Substitutions in a minibinder against Streptomyces TraB

The target is the conjugal transfer protein TraB from Streptomyces.

Target sequence: MDNPTSLPPSAGPGSQMVHESLGASPRFLGRLHTEGPELVLADLVHTAARHLDHVHEQFTAAARNAASVLTRAAAGNTSINSLGVLQNRGTQIDILAARRDDAVDRLKETIDAYRQVTASEDAASRAYRPSAVPASAPTVTPPARVARGR

Starting binder: SRLLEELLISRAEAAPEGEIAGYRFLRAAIQAALSSPGKSPEVILEAALEAYIDELRDEIEEAEDEGDEEEAEELRRLLERYERLRERYERQ

A model of the two together, with the target as the first chain:
Amino acid sequence: MDNPTSLPPSAGPGSQMVHESLGASPRFLGRLHTEGPELVLADLVHTAARHLDHVHEQFTAAARNAASVLTRAAAGNTSINSLGVLQNRGTQIDILAARRDDAVDRLKETIDAYRQVTASEDAASRAYRPSAVPASAPTVTPPARVARGR
Amino acid sequence: SRLLEELLISRAEAAPEGEIAGYRFLRAAIQAALSSPGKSPEVILEAALEAYIDELRDEIEEAEDEGDEEEAEELRRLLERYERLRERYERQ
């Protein structure tokens, strides 16, 4: 079983983001909680991190494939088939880059939600010192994202 | 072929933004090759470098306008690396 604070040597970007933000691997987060919104959010973070890692692998493989095609074309073995393949690789990379950006954004949002919920729990569970953080009234704020596009 | 190795390998750290930047250069090279079929590898590389350097300059300007000095500084360091690469091969 993984150490709560350790990150595997070959962790993908989703696992890295979770570790940097929360100090634990995505798989371990679900083990910190037994029920409630903390557990639900931990599972959502884990799922979003796995999705980002998966899309990143697809993106990396597509980029390596395109680099290989470009290398062959640049070596003077250009044919009509080579240009058509290169065009398809460029389109594939564009699509996967957009999916990766979306996956990063989703993971950031789920991490933020998890931090907010567990920060309240941490303060309560570690209060040998009086935690003076009052529970705020539930607040519904308009989403502040106009430039979050791609 | 050293130039081609630069096209194949991202110099980016393991951070997500760094890896994207390396693949953006590959994407610029693909676009240059598609826009100028039959051109030599050196011409394609020069066009890709120019396009990517222009993109970085635009992104730096946007980061400065938004006050994101950390992003602007990272982009300036990246721009400097690619400007040196361009100088190395511009006079081919």

All structures and binding effects here were computed rather than measured, and may be mistaken.

Step 1. The binder bearing Arg11→Gln and Ala12→Ile was predicted to outperform the starting design. Position 11 made no lasting contact in either form, but Ile12, in a loop, reached target Ala63, which alanine had not. Elsewhere, binder Tyr23, Leu34 and Ile44 gained packing and Ile30 lost some. The larger hydrophobic side chain plausibly helped, although neither substitution was tested alone. This variant became the parent sequence, the best design so far and the basis for further substitutions.

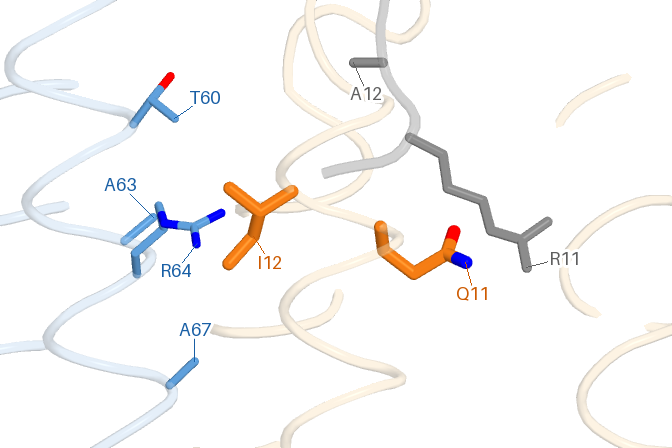
Ala12→Ile and Arg11→Gln near target Ala63 and Ala67, with the old binder laid onto the new pose, old side chains in gray, new ones in orange and target residues in blue. These views use one predicted model apiece and draw its polar contacts as dashes; the description keeps to bonds found in a majority of the models.

Step 2. Given Glu17→Thr, predicted binding stayed level. Neither side chain at this helix 2 position engaged the target consistently, which probably explains the tolerance. The parent sequence was kept.

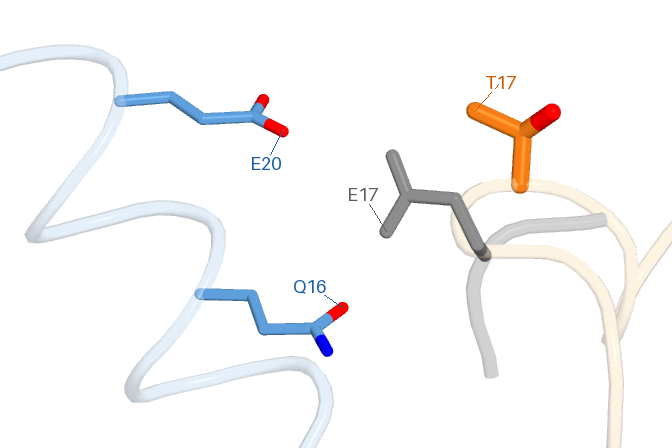
Glu17→Thr with target Gln16 and Glu20.

Step 3. Together, Ser1→Leu and Leu4→Gly amounted to a predicted downgrade to binding and were discarded. Position 1 grazed target Thr71 either way, whereas Gly4 lost leucine's light contact with target Thr71 and Ala74. Glycine might also have loosened helix 1, but its share of the effect was not isolated.

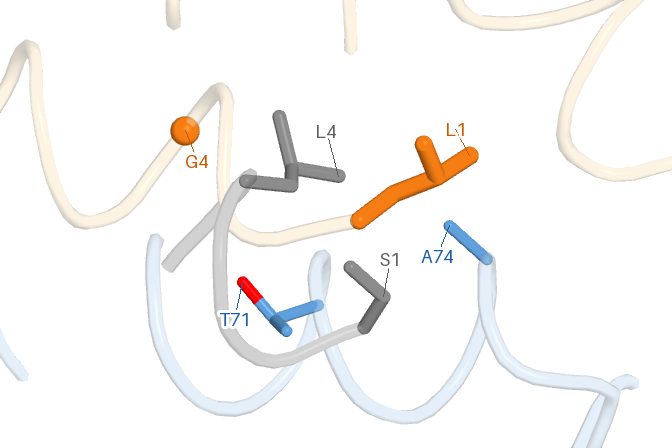
Ser1→Leu and Leu4→Gly with target Thr71 and Ala74.

Step 4. Leu26→Met was expected to leave the complex about as stable as before. Leucine, in helix 2, lay against target Ala63, Ala67 and Ile93. Methionine kept both alanines but lost Ile93, while binder Ile9 gained Ala67. A flexible hydrophobic residue of similar size apparently fitted without advantage, and leucine stayed.

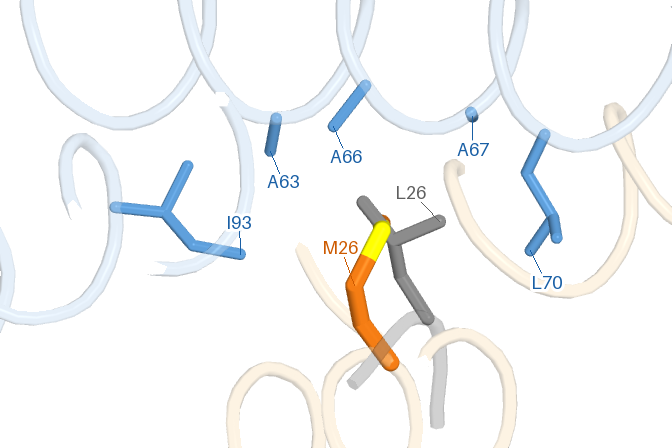
Leu26→Met with target Ala63, Ala67 and Ile93.

Step 5. When the binder carried Ile44→Val and Leu56→Val, both in helix 3, its predicted affinity held steady. Ile44 had rested on target Ala74, and the shorter valine only brushed Leu70 and Ala74. Position 56 had no persistent target contact in either form. The lighter packing seemed tolerable, but neither substitution was adopted.

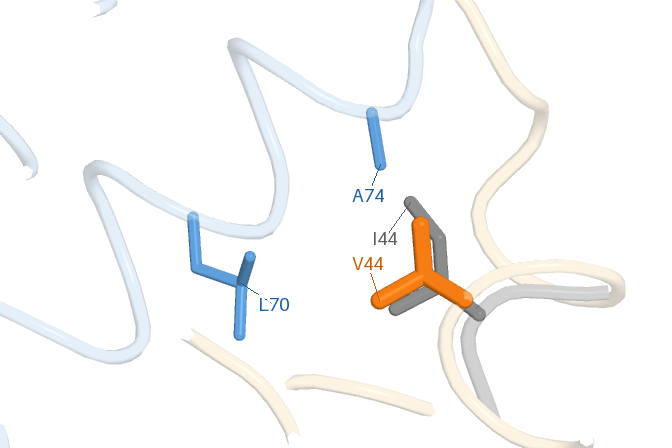
Ile44→Val with target Leu70 and Ala74.

Step 6. For the variant with Glu5→Thr and Lys39→Val, binding was expected to be weaker than that of the parent sequence. In helix 1, Thr5 replaced glutamate's packing against target Thr71 with a hydrogen bond to it. Loop position 39 stayed marginally in touch with target Ala74. These contacts did not explain the decline, and the pair was dropped.

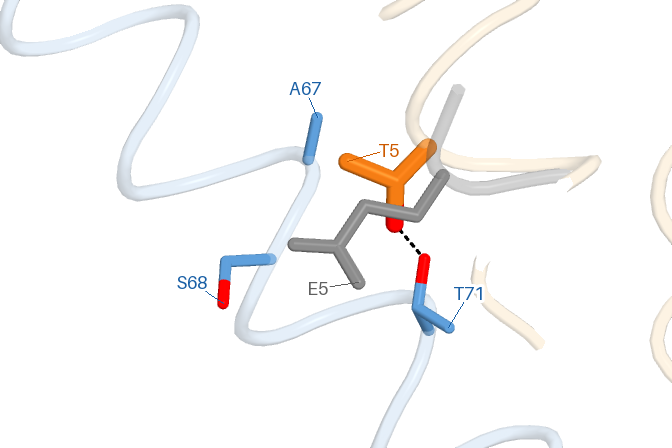
Glu5→Thr with target Ala67, Ser68 and Thr71.

Step 7. The binder bearing Ile12→Lys and Glu17→Arg underperformed the parent sequence in the prediction. Lys12 gave up isoleucine's packing on target Ala63, and Arg17 merely grazed target Gln16. New contacts from binder Gly18 and Ile20 to target Arg100 did not compensate. The result was consistent with a hydrophobic preference at position 12, although Arg17 might have contributed. Neither was kept.

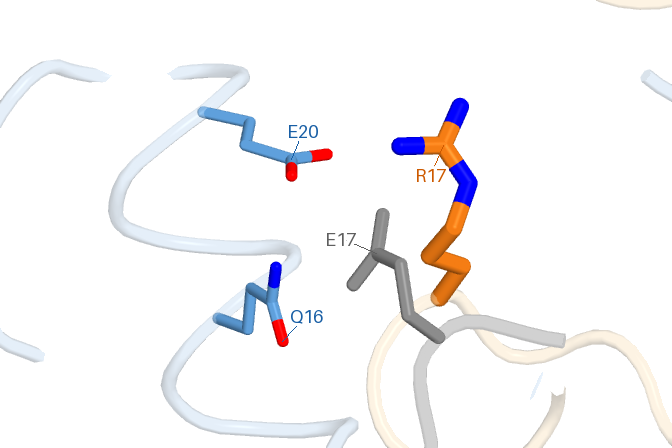
Glu17→Arg with target Gln16 and Glu20.

Step 8. Given Leu26→Ile, modelled binding dropped. Leucine's packing on target Ala63, Ala67 and Ile93 dwindled to faint contact with Ala63 and Ile93. Isoleucine branches next to the backbone, unlike leucine and methionine, so shape probably mattered as well as hydrophobicity. Leucine was retained.

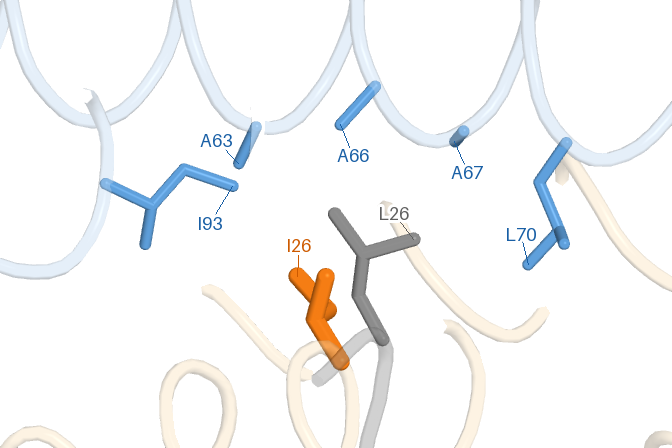
Leu26→Ile with target Ala63, Ala67 and Ile93.

Step 9. Leu26→Tyr was a severe downgrade to predicted binding and was rejected. The variant could not be placed reliably on the target, so its contacts were unknown. A rigid ring with a polar hydroxyl was presumably too much for the space that leucine occupied among target Ala63, Ala67 and Ile93.

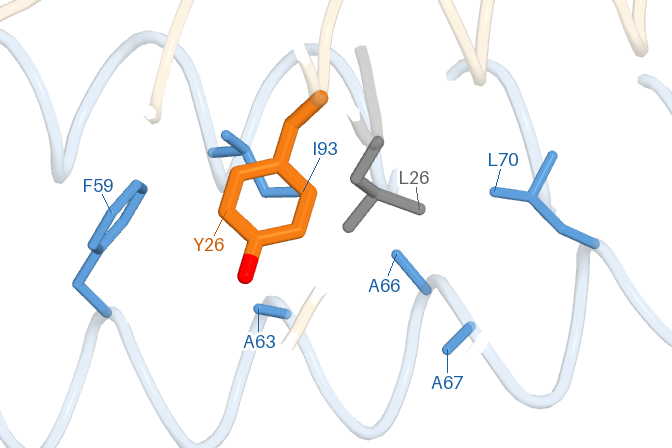
Leu26→Tyr with target Ala63, Ala67 and Ile93.

Step 10. Glu13→Asp with Glu19→Phe was expected to strengthen the complex. In the loop, Asp13 lost glutamate's packing and salt bridge with target Arg64. In helix 2, Glu19 had only skimmed target Phe59 and Arg100, whereas Phe19 lay against His56, Phe59, Ala97 and Arg100. An aromatic ring suits other rings and the flat face of arginine, making Phe19 the likelier, though unproven, source of the gain. Both substitutions entered the parent sequence.

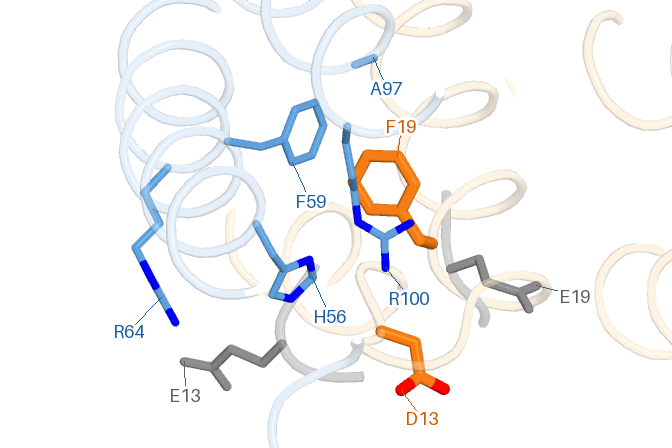
Glu19→Phe and Glu13→Asp with target His56, Phe59, Arg64, Ala97 and Arg100.

Step 11. When the binder carried Ile44→Trp, its predicted affinity fell sharply. Tryptophan contacted target Leu70 instead of Ala74, while binder Leu4 lost Leu70 and Ile9 lost Ala67. Since valine had been tolerated here, the bulky ring probably crowded helix 1 off its contacts. Isoleucine stayed.

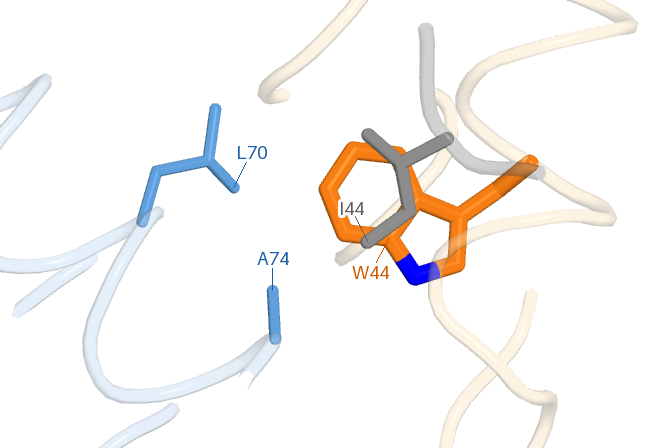
Ile44→Trp with target Leu70 and Ala74.

Step 12. For the variant with Ile9→Glu and Pro16→Met, binding was expected to be far weaker than that of the parent sequence. Ile9, in helix 1, had covered target Ala63, Arg64 and Ala67, and Pro16 had lightly touched target Arg100. Neither replacement held a contact. The binder shifted, and its Glu5 and Ile12 also lost packing. Placing a charge against a largely nonpolar patch was the probable cause, though it was not tested alone. Both substitutions were discarded.

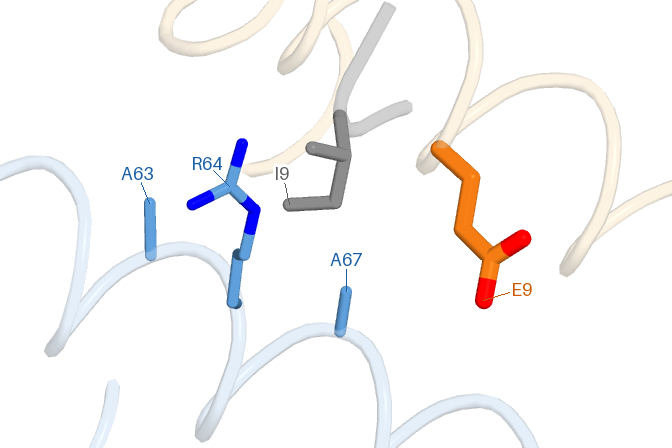
Ile9→Glu with target Ala63, Arg64 and Ala67.

Step 13. The binder bearing Pro16→Glu was predicted to outperform the parent sequence and replaced it. Where proline had brushed target Arg100, glutamate formed a salt bridge from the start of helix 2. That attraction apparently outweighed repulsion from the nearby target Asp101.

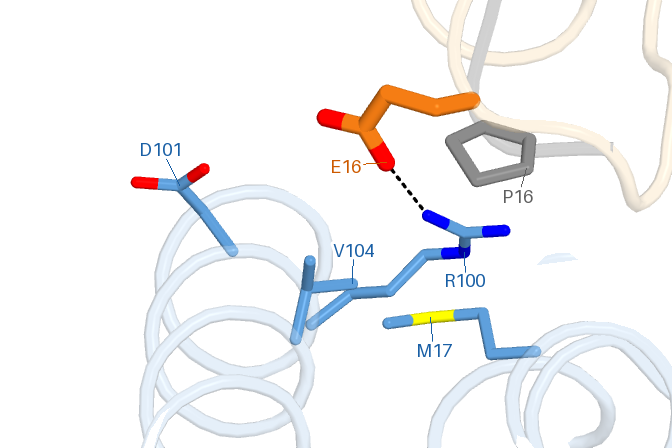
Pro16→Glu with target Arg100 and Asp101.

Step 14. Given Arg2→Ser and Asp13→Glu, computed binding rose, and both were carried forward. Near the N-terminus, Ser2 made a hydrogen bond to target Thr71, which arginine had only grazed. The restored Glu13, like aspartate, made little contact with target His56 and Arg100. The hydrogen bond was the clearest change, but the two effects were not separated.

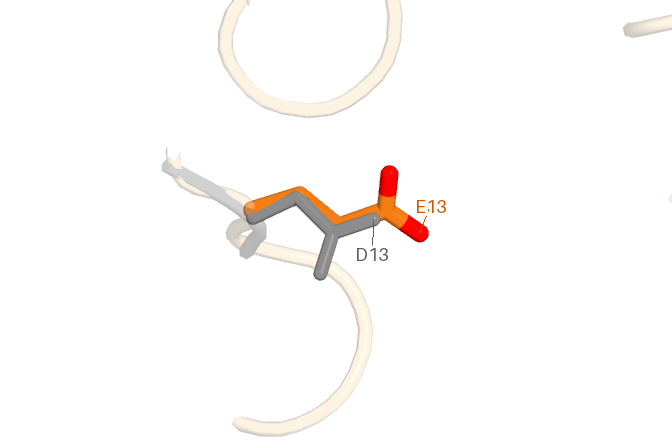
Asp13→Glu, with no target residue close enough to be drawn.

Step 15. Ala14→Glu was a large downgrade to predicted binding. This loop alanine had nestled against target Pro13 and made a backbone hydrogen bond to target Arg100. Glutamate lost both contacts, suggesting that a long, charged side chain could not sit so close. Gains elsewhere, including a salt bridge from binder Glu13 to target Arg64, did not make up the loss. Alanine was kept.

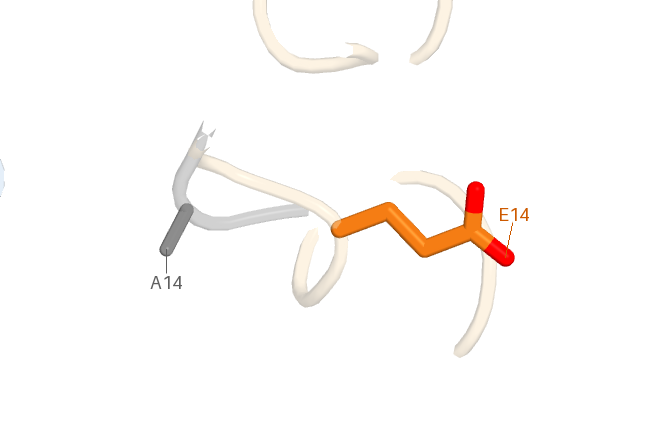
Ala14→Glu, with the old binder laid onto the new pose and no target residue close enough to be drawn.

Step 16. Glu5→Asp with Leu26→Ile was expected to weaken the complex greatly and was not adopted. Asp5 kept target Ala67 but exchanged packing on Ser68 for a hydrogen bond to Thr71. Ile26 again made only faint contacts, and binder Arg27 lost target Ile93. Isoleucine had already been unfavorable alone in step 8, and the shorter side chain at position 5 might have added to the cost.

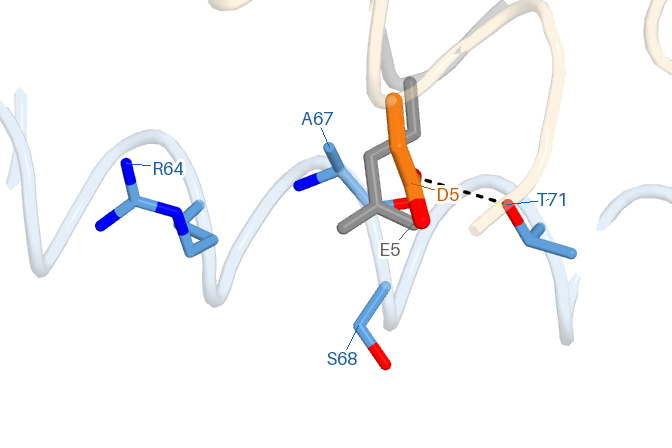
Glu5→Asp with target Ala67, Ser68 and Thr71.

Step 17. When the binder carried Ile30→Tyr, its predicted affinity fell steeply. Isoleucine, in helix 2, had packed against target Leu70 and Leu86, but no trustworthy pose emerged with tyrosine. As at position 26, a large polar ring probably did not fit an aliphatic site. The parent sequence stood.

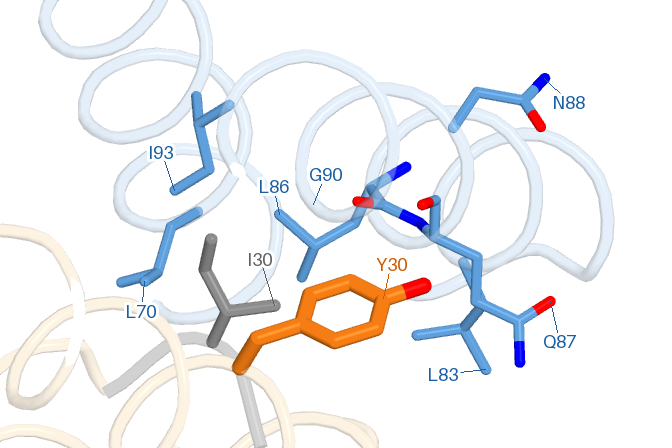
Ile30→Tyr, with the variant laid onto the earlier design's pose, near target Leu70 and Leu86.

The best design was that of step 14, which differed from the start by Arg2→Ser, Arg11→Gln, Ala12→Ile, Pro16→Glu and Glu19→Phe. It was predicted to bind far better than the starting binder, and its interface was modelled with confidence.

Final binder: SSLLEELLISQIEAAEEGFIAGYRFLRAAIQAALSSPGKSPEVILEAALEAYIDELRDEIEEAEDEGDEEEAEELRRLLERYERLRERYERQ

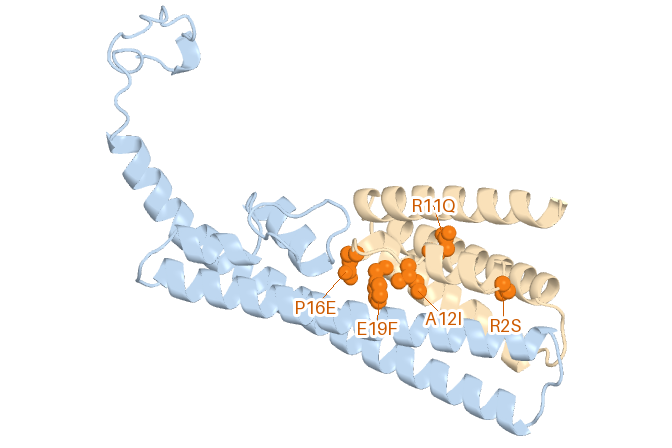
The final complex, with the target in pale blue, the binder in pale orange and side chains that differ from the start as orange spheres.

Overall, the predictions favored closely fitting aliphatic side chains against the target's helices. Binder Ile9 covered target Ala63 and Ala67, Ile12 ended up against Phe59, Leu26 met Ala63 and Ile93, and Ile30 met Leu70 and Leu86. Binder Leu4, Leu34, Pro41 and Ile44 extended this surface over target Leu70, Ala74 and Leu83. Methionine was tolerated at position 26, as was valine at 44. Aromatic rings belonged near target Phe59, where binder Phe19 and Tyr23 lay.

The favored polar contacts were salt bridges from binder Glu16 to target Arg100 and from binder Arg27 to target Asp94, with hydrogen bonds from binder Ser2 to target Thr71 and from the backbone of a small residue at 14 to target Arg100. The predictions argued against large rings at binder positions 26, 30 and 44, isoleucine at 26 and glutamate at 14. Less certainly, because these came from paired substitutions, they also disfavored charge at 9 or 12, glycine at 4 and a shorter side chain at 5.